# Tuning a minibinder against YtkD

The target is the putative 8-oxo-dGTP diphosphatase YtkD from Sporolactobacillus.

Target sequence: MGKQLSFPDLYGNKVTLALLAEPFSKDPRHVWVVCRFNHQWLLTRHSKRGLEFPGGKVEPGEQPEAAARREVFEETGAHVANLFFIGQYQVEWQAERMIKNIYFAEIDRIELKKDYLETDGPRLIRSFPDSIKDEKQFSFIMKDRVFLDALNAVRQKEWLPVPE

Starting minibinder: MVKLKELETDLPENAEALILKYAGYDKSYIYAGPNGSLVYLAEKDGKRYALIQTDERATVYEVLQ

Predicted starting complex, target first:
């Protein structure tokens, strides 16, 4: 079954990660979406941070699932076919907490858009490099324990029948 | 029966630019194709276009019918 893990980030902040388990907060401020399309991972290229899975803030009055679908579309043009909650993590920083829901999305199709706002649009890759930490094209978001554990959780799900 | 008229072939990395040359951004979509290929479907001014992108090439066609 899923587990809750704690570890420091690069700046010493406490990160708590819950994957395939009950979330520890009902009020996430952010979403982050692991996206799969045609046996490839769907990323966005953020203009400053580099390649990363799409995500962003939950807007006032917006459900986290709606935010996940919206952010994926805004940053990549992708239409989500199926969306699965797979976990939550928080970063404790200066007596504040940033709480982010983690989703897995199966993509139906990708719409070509003229403008992706703060990103350069979708990027498909078949596999991640063995030492992603050494690859400058990837965002720092893709270089920590949260990324690795989330990716592993998704891979387990791909080897099992999809729940009804 | 779907009939296709081949229009142009380019390198796989130019697939997006190639379909946009013919159809622009209006109603242009990427779908999954067989064996890991990608199929771009687009429509402009009553004409329909299909681009098939493999690891080796990207070819755009006009869809007749």
């Amino acid at each position: 079954m899923g587990k809750q893990l704690s570890f420091p980030d690069l700046y010493g902040n406490k990160v708590t990660l819950a994957l395939l388990a009950e979330p520890f907060s009902k009020d996430p401020r952010h979403v982050w979406v692991v996206c799969r399309f045609n046996h490839q991972w769907l990323l966005t290229r953020h203009s400053k941070r580099g390649l990363e899975f799409p995500g962003g803030k939950v807007e006032p009055g917006e459900q986290p699932e709606a935010a996940a679908r919206r952010e994926v579309f805004e940053e990549t043009g992708a239409h989500v076919a199926n969306l699965f909650f797979i976990g939550q993590y928080q970063v404790e920083w200066q007596a504040e907490r940033m709480i982010k829901n983690i989703y897995f999305a199966e993509i139906d199709r990708i719409e070509l858009k003229k403008d992706y706002l703060e990103t350069d649009g979708p990027r498909l890759i078949r596999s991640f490099p063995d030492s992603i930490k050494d690859e400058k094209q990837f965002s720092f978001i893709m270089k920590d324990r949260v990324f690795l554990d989330a990716l592993n959780a998704v891979r387990q799900k791909e080897w099992l029948p999809v729940p009804e | 029966m779907v009939k296709l008229k081949e229009l142009e072939t380019d390198l796989p990395e130019n697939a997006e630019a190639l379909i946009l040359k013919y159809a622009g951004y209006d109603k242009s979509y990427i779908y999954a194709g067989p064996n890991g290929s990608l199929v771009y479907l687009a429509e402009k001014d009553g004409k329909r276009y299909a681009l098939i992108q493999t690891d080796e090439r990207a070819t755009v066609y006009e869809v007749l019918q």

All structures and binding outcomes here come from computer predictions, with nothing measured.

## The binder's second strand

Round 1 tried Y31H + A32F, and the pair ranked far worse than the starting design. In the binder's second strand, H31 still lay against target R109, and F32 met target F37 and N38 as alanine had. Binder L38, however, lost contact with target L124. The bulky phenylalanine may have nudged the binder aside, though neither change was tested alone.

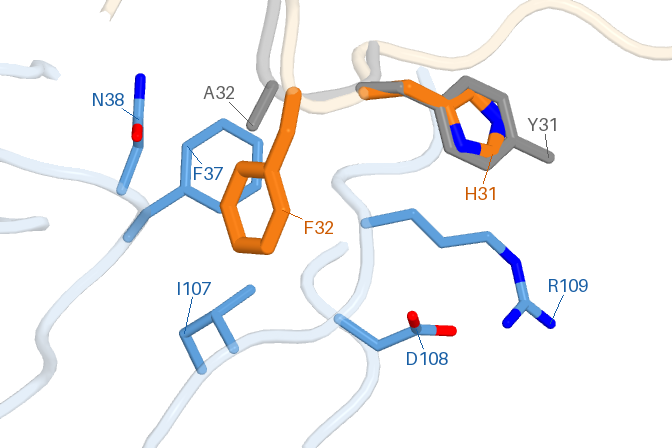
Y31H + A32F near target F37, N38 and R109, with old side chains in gray, new ones in orange and target residues in blue. Throughout, dashed lines are the polar contacts of just the one model drawn; a bond that most other predictions lack is treated as absent in the text.

Y31Q + G33R, in round 2, was disfavored by the calculation. Q31 stayed on target R109, while R33 found no lasting partner where glycine had grazed target N38. Binder I30 came off target I110, and binder S37 lost its backbone hydrogen bond to target N38. Binder D26 gained a backbone bond to target L112 but sat near target E111, another negative charge.

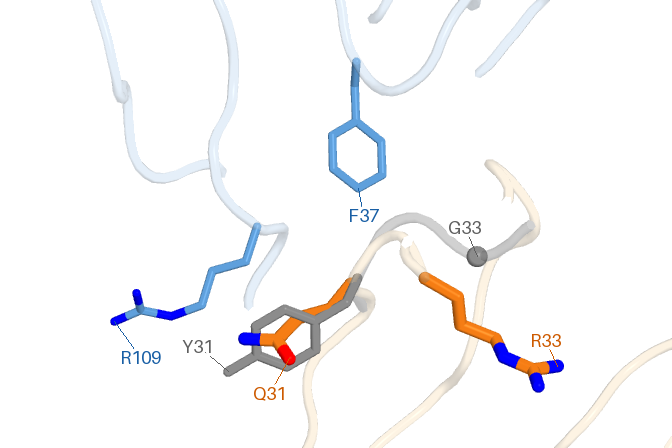
Y31Q + G33R with target F37 and R109.

With I30Q in round 3, predicted affinity fell. Binder I30 had made a backbone hydrogen bond with target I110 and rested its side chain on I110 and L112. Glutamine kept the bond and touched target F37, but gave up both original side-chain contacts. A polar amide is probably a poor match for this greasy patch.

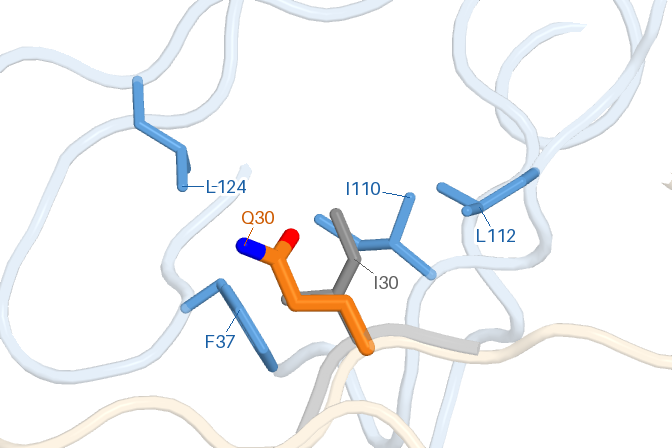
I30Q among target F37, I110, L112 and L124.

Round 4 tested I30F, which ranked far worse. The complex could no longer be modelled with confidence, leaving no new contacts to read. Phenylalanine is hydrophobic too, so the trouble may be that its rigid ring does not fit where isoleucine did.

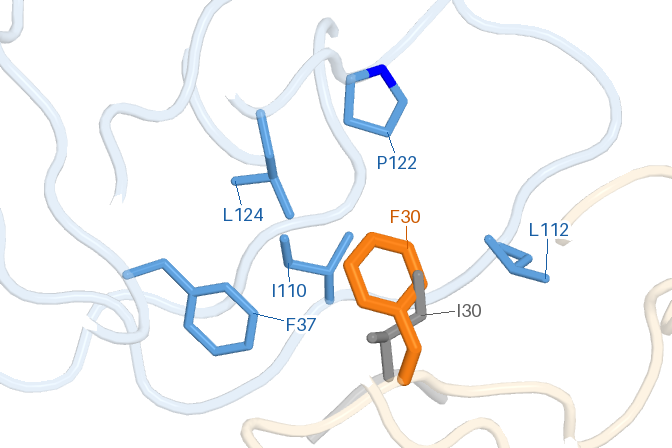
I30F with target F37, I110, L112, P122 and L124.

The calculation favored A32P in round 5, and this design became the incumbent. Proline touched the same target residues as alanine, F37 and N38, so the contacts alone do not explain the gain. Its compact ring may fill the spot more snugly or hold the backbone in a useful shape.

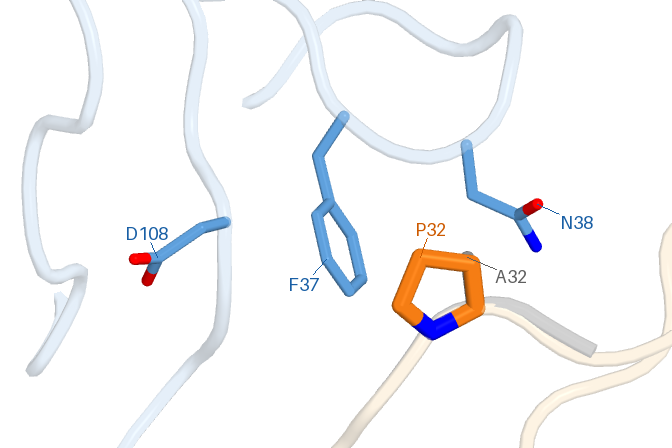
A32P beside target F37, N38 and D108.

## The helix and loop facing target L112

Round 6 combined I19V + Y25I, and predicted affinity dropped sharply. Helix position 19 only brushed target L112 before and after, and loop residue I25 kept the tyrosine's contacts with target L112, K113 and K114. Elsewhere, binder L20 left target L112 and binder L38 left target N38, although binder G36 gained a backbone hydrogen bond to target Q40. The two smaller side chains may have let the binder settle differently.

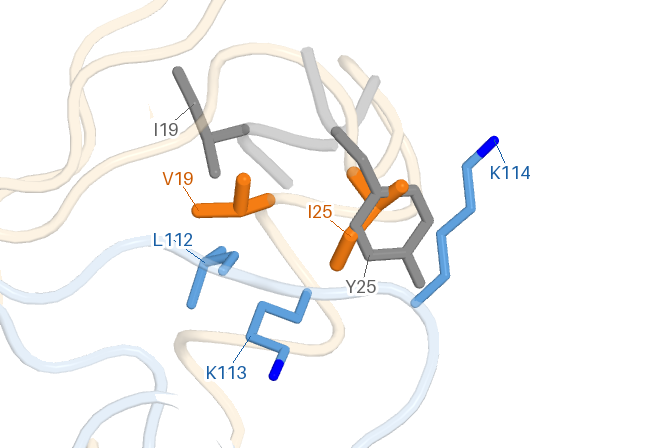
I19V + Y25I with target L112, K113 and K114.

S28I, in round 7, ranked about level with the incumbent and was not kept. Like serine, isoleucine in this loop touched target L112 and shared a backbone hydrogen bond with it, a bond that needs no particular side chain. Binder Y25 lost its own contact with L112, so any extra hydrophobic packing may have been offset.

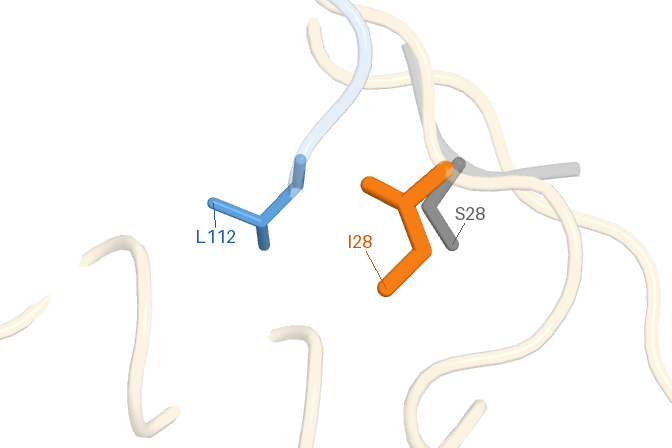
S28I next to target L112.

The round 8 pair, E16D + Y25R, was expected to reduce affinity greatly. Binder E16 had reached from the helix to target L112, but the shorter aspartate held no steady contact. R25 hydrogen-bonded to the backbone of target K113 and stayed against K113 and K114, yet let go of L112, as did binder L20. Thinner cover on that leucine and a positive charge beside two lysines are both plausible costs.

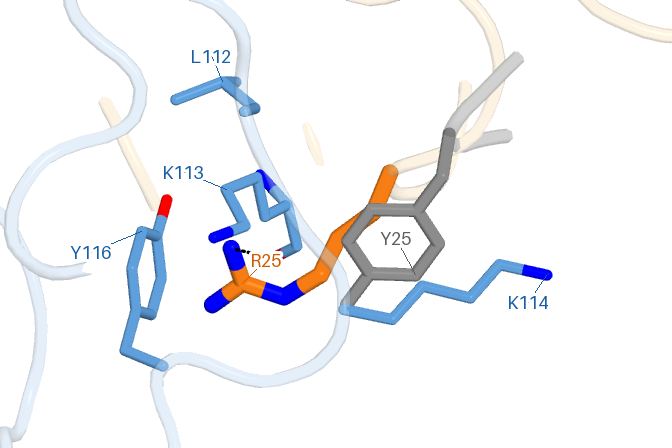
Y25R with target L112, K113, K114 and Y116.

## Target F37, I110 and their neighbors

I30T ranked far worse in round 9. In the incumbent, binder I30 nestled against target F37, I110 and L112, whereas the threonine version gave no reliable complex. Threonine shares isoleucine's branching but is smaller and carries a hydroxyl, which suggests that branching alone is not enough here.

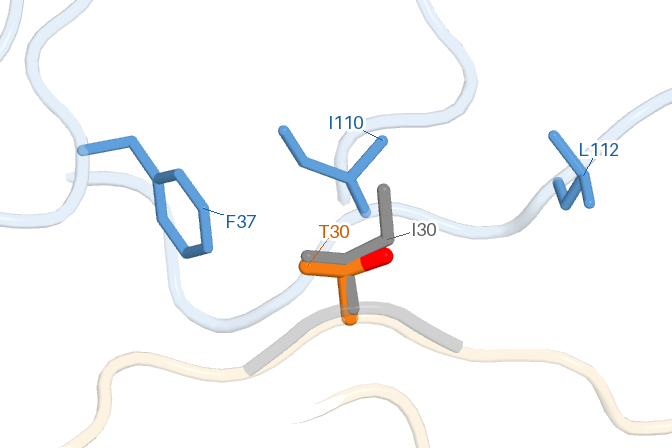
I30T facing target F37, I110 and L112.

Round 10 brought L20Y + P32H, strongly disfavored by the calculation. Binder L20 had rested on target L112, and binder P32 on target F37 and N38. With aromatic rings at both positions, the binder could not be placed with confidence. Crowding is a reasonable guess, as in round 1, but either change could be responsible.

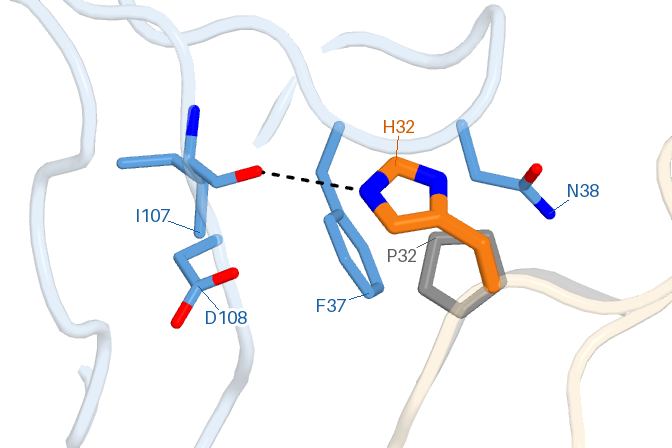
P32H near target F37, N38, I107 and D108.

Predicted affinity fell with I30G in round 11. Glycine preserved the backbone bond to target I110 but had no side chain to offer the hydrophobic patch. The binder shifted: its L20 and Y25 left target L112, and its E13 came up against the like-charged target D120. Isoleucine therefore seems to help set the binder's position, although the contacts do not show why glycine cost less than threonine.

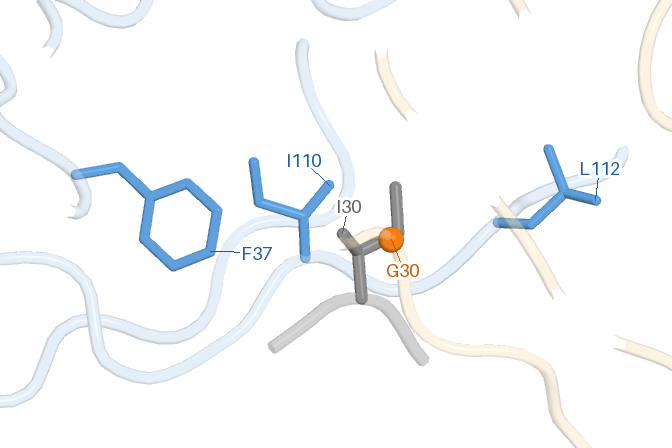
I30G with target F37, I110 and L112.

Round 12 revisited I30F, now with P32 in place, and it again ranked far worse. No dependable arrangement replaced the isoleucine's contacts with target F37, I110 and L112. Taken together, the substitutions suggest that this site selects for both size and nonpolar character.

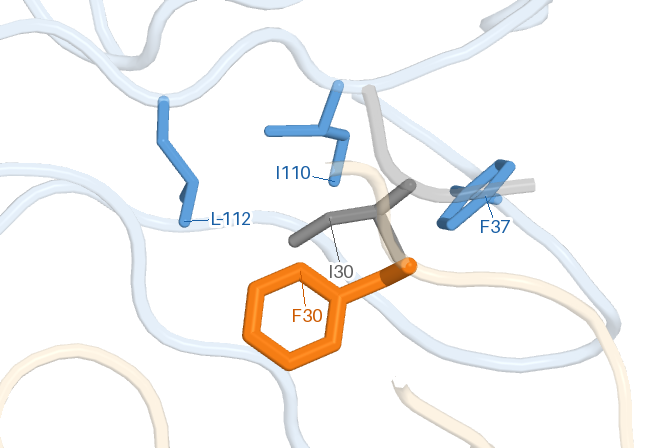
I30F alongside target F37, I110 and L112.

## The two strands and the adjoining loop

S28I + L38N was expected to enhance affinity in round 13, and both changes joined P32 in the incumbent. I28 behaved as in round 7. In the third strand, binder L38 had leaned on target N38 and L124, while the new asparagine hydrogen-bonded to target N38 and Q40. Binder G36 also gained a backbone bond to target R126. Because S28I alone had been neutral, the gain probably came from L38N, whose amide can both donate and accept hydrogen bonds with the target's two amides.

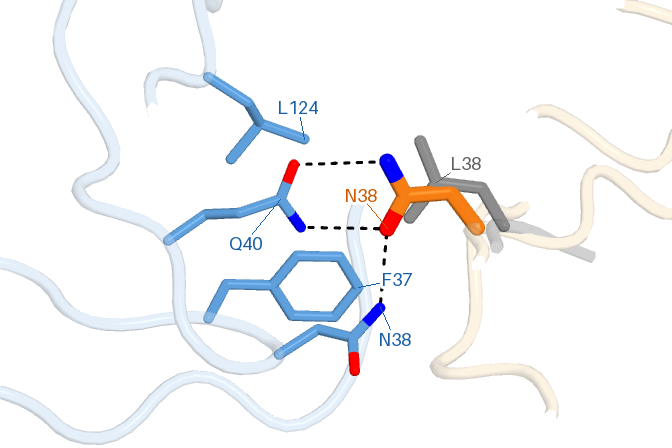
L38N among target F37, N38, Q40 and L124.

Round 14 introduced Y29I, which ranked better and was carried forward. Isoleucine lay against target R109 and E111, just as tyrosine had, so the contacts offer no clear reason. Its branched side chain suits a strand and may steady this one next to the backbone bond at position 30.

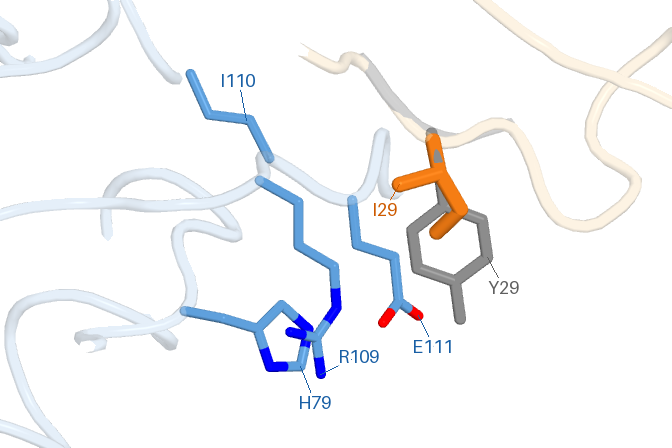
Y29I with target H79, R109, I110 and E111.

Changing the binder's asparagine with N38I in round 15 sent predicted affinity steeply down. Isoleucine packed against target F37 and L124 but could not keep the hydrogen bonds to target N38 and Q40. Binder G33 picked up a backbone bond to target N38, apparently too little to compensate. With leucine and isoleucine both behind asparagine, polar pairing seems more valuable here than hydrophobic contact.

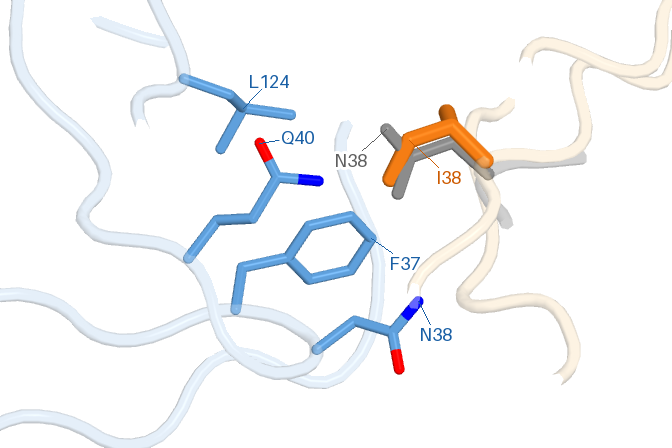
Binder N38I with target F37, N38, Q40 and L124.

In round 16, Y25Q + G36Y ranked worse than the incumbent. Binder Y25 had touched target K114, and the backbone of binder G36 had bonded to target R126. Neither replacement held a steady target contact. Glycine allows backbone shapes that tyrosine does not, which may matter, but the two effects cannot be separated.

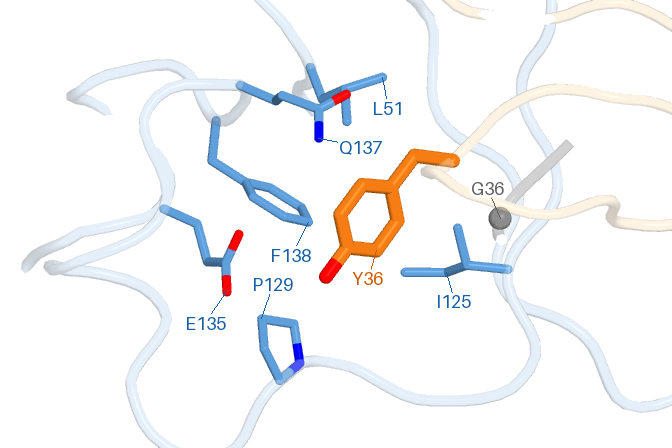
G36Y with the old binder laid onto the new pose, showing target L51, I125, P129, E135, Q137 and F138.

## What YtkD wants from a binder

The best design came from round 14. It carried S28I + Y29I + A32P + L38N and ranked far better than the start, with a confidently predicted interface.

Its sequence: MVKLKELETDLPENAEALILKYAGYDKIIIYPGPNGSNVYLAEKDGKRYALIQTDERATVYEVLQ

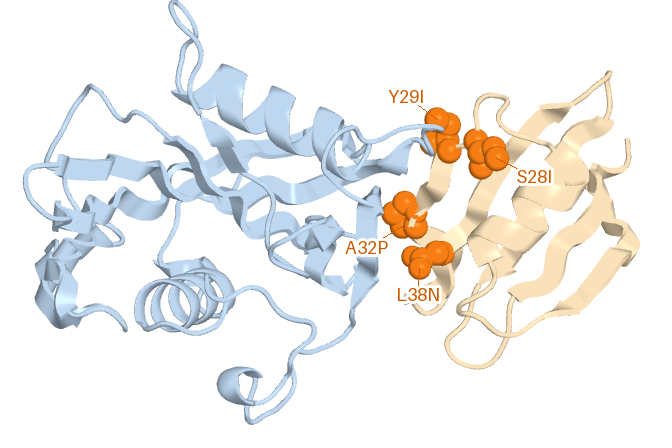
The final complex, with the target in pale blue, the binder in pale orange and side chains that differ from the start as orange spheres.

The predictions favor a binder that makes backbone hydrogen bonds from positions 28 and 30 to target L112 and I110, and seats an isoleucine at 30 among target F37, I110 and L112. They prefer isoleucine to tyrosine at 29 and proline to alanine at 32, while 28 accepts serine or isoleucine. At binder position 38 they favor asparagine, paired with target N38 and Q40.

Around that core, the modelled interface has binder E16 and Y40 on target L112, binder Y25 on target K114 and binder Y31 on target R109. The backbones of binder G36 and S37 bond to target R126 and N38, and binder D55 forms a salt bridge with R126.

The calculations argue against aromatic, polar or missing side chains at binder position 30, and against aliphatic ones at 38. Rings such as phenylalanine or histidine at 32, and replacements for Y25, Y31 or G36, also call for caution, although those were only tested in pairs.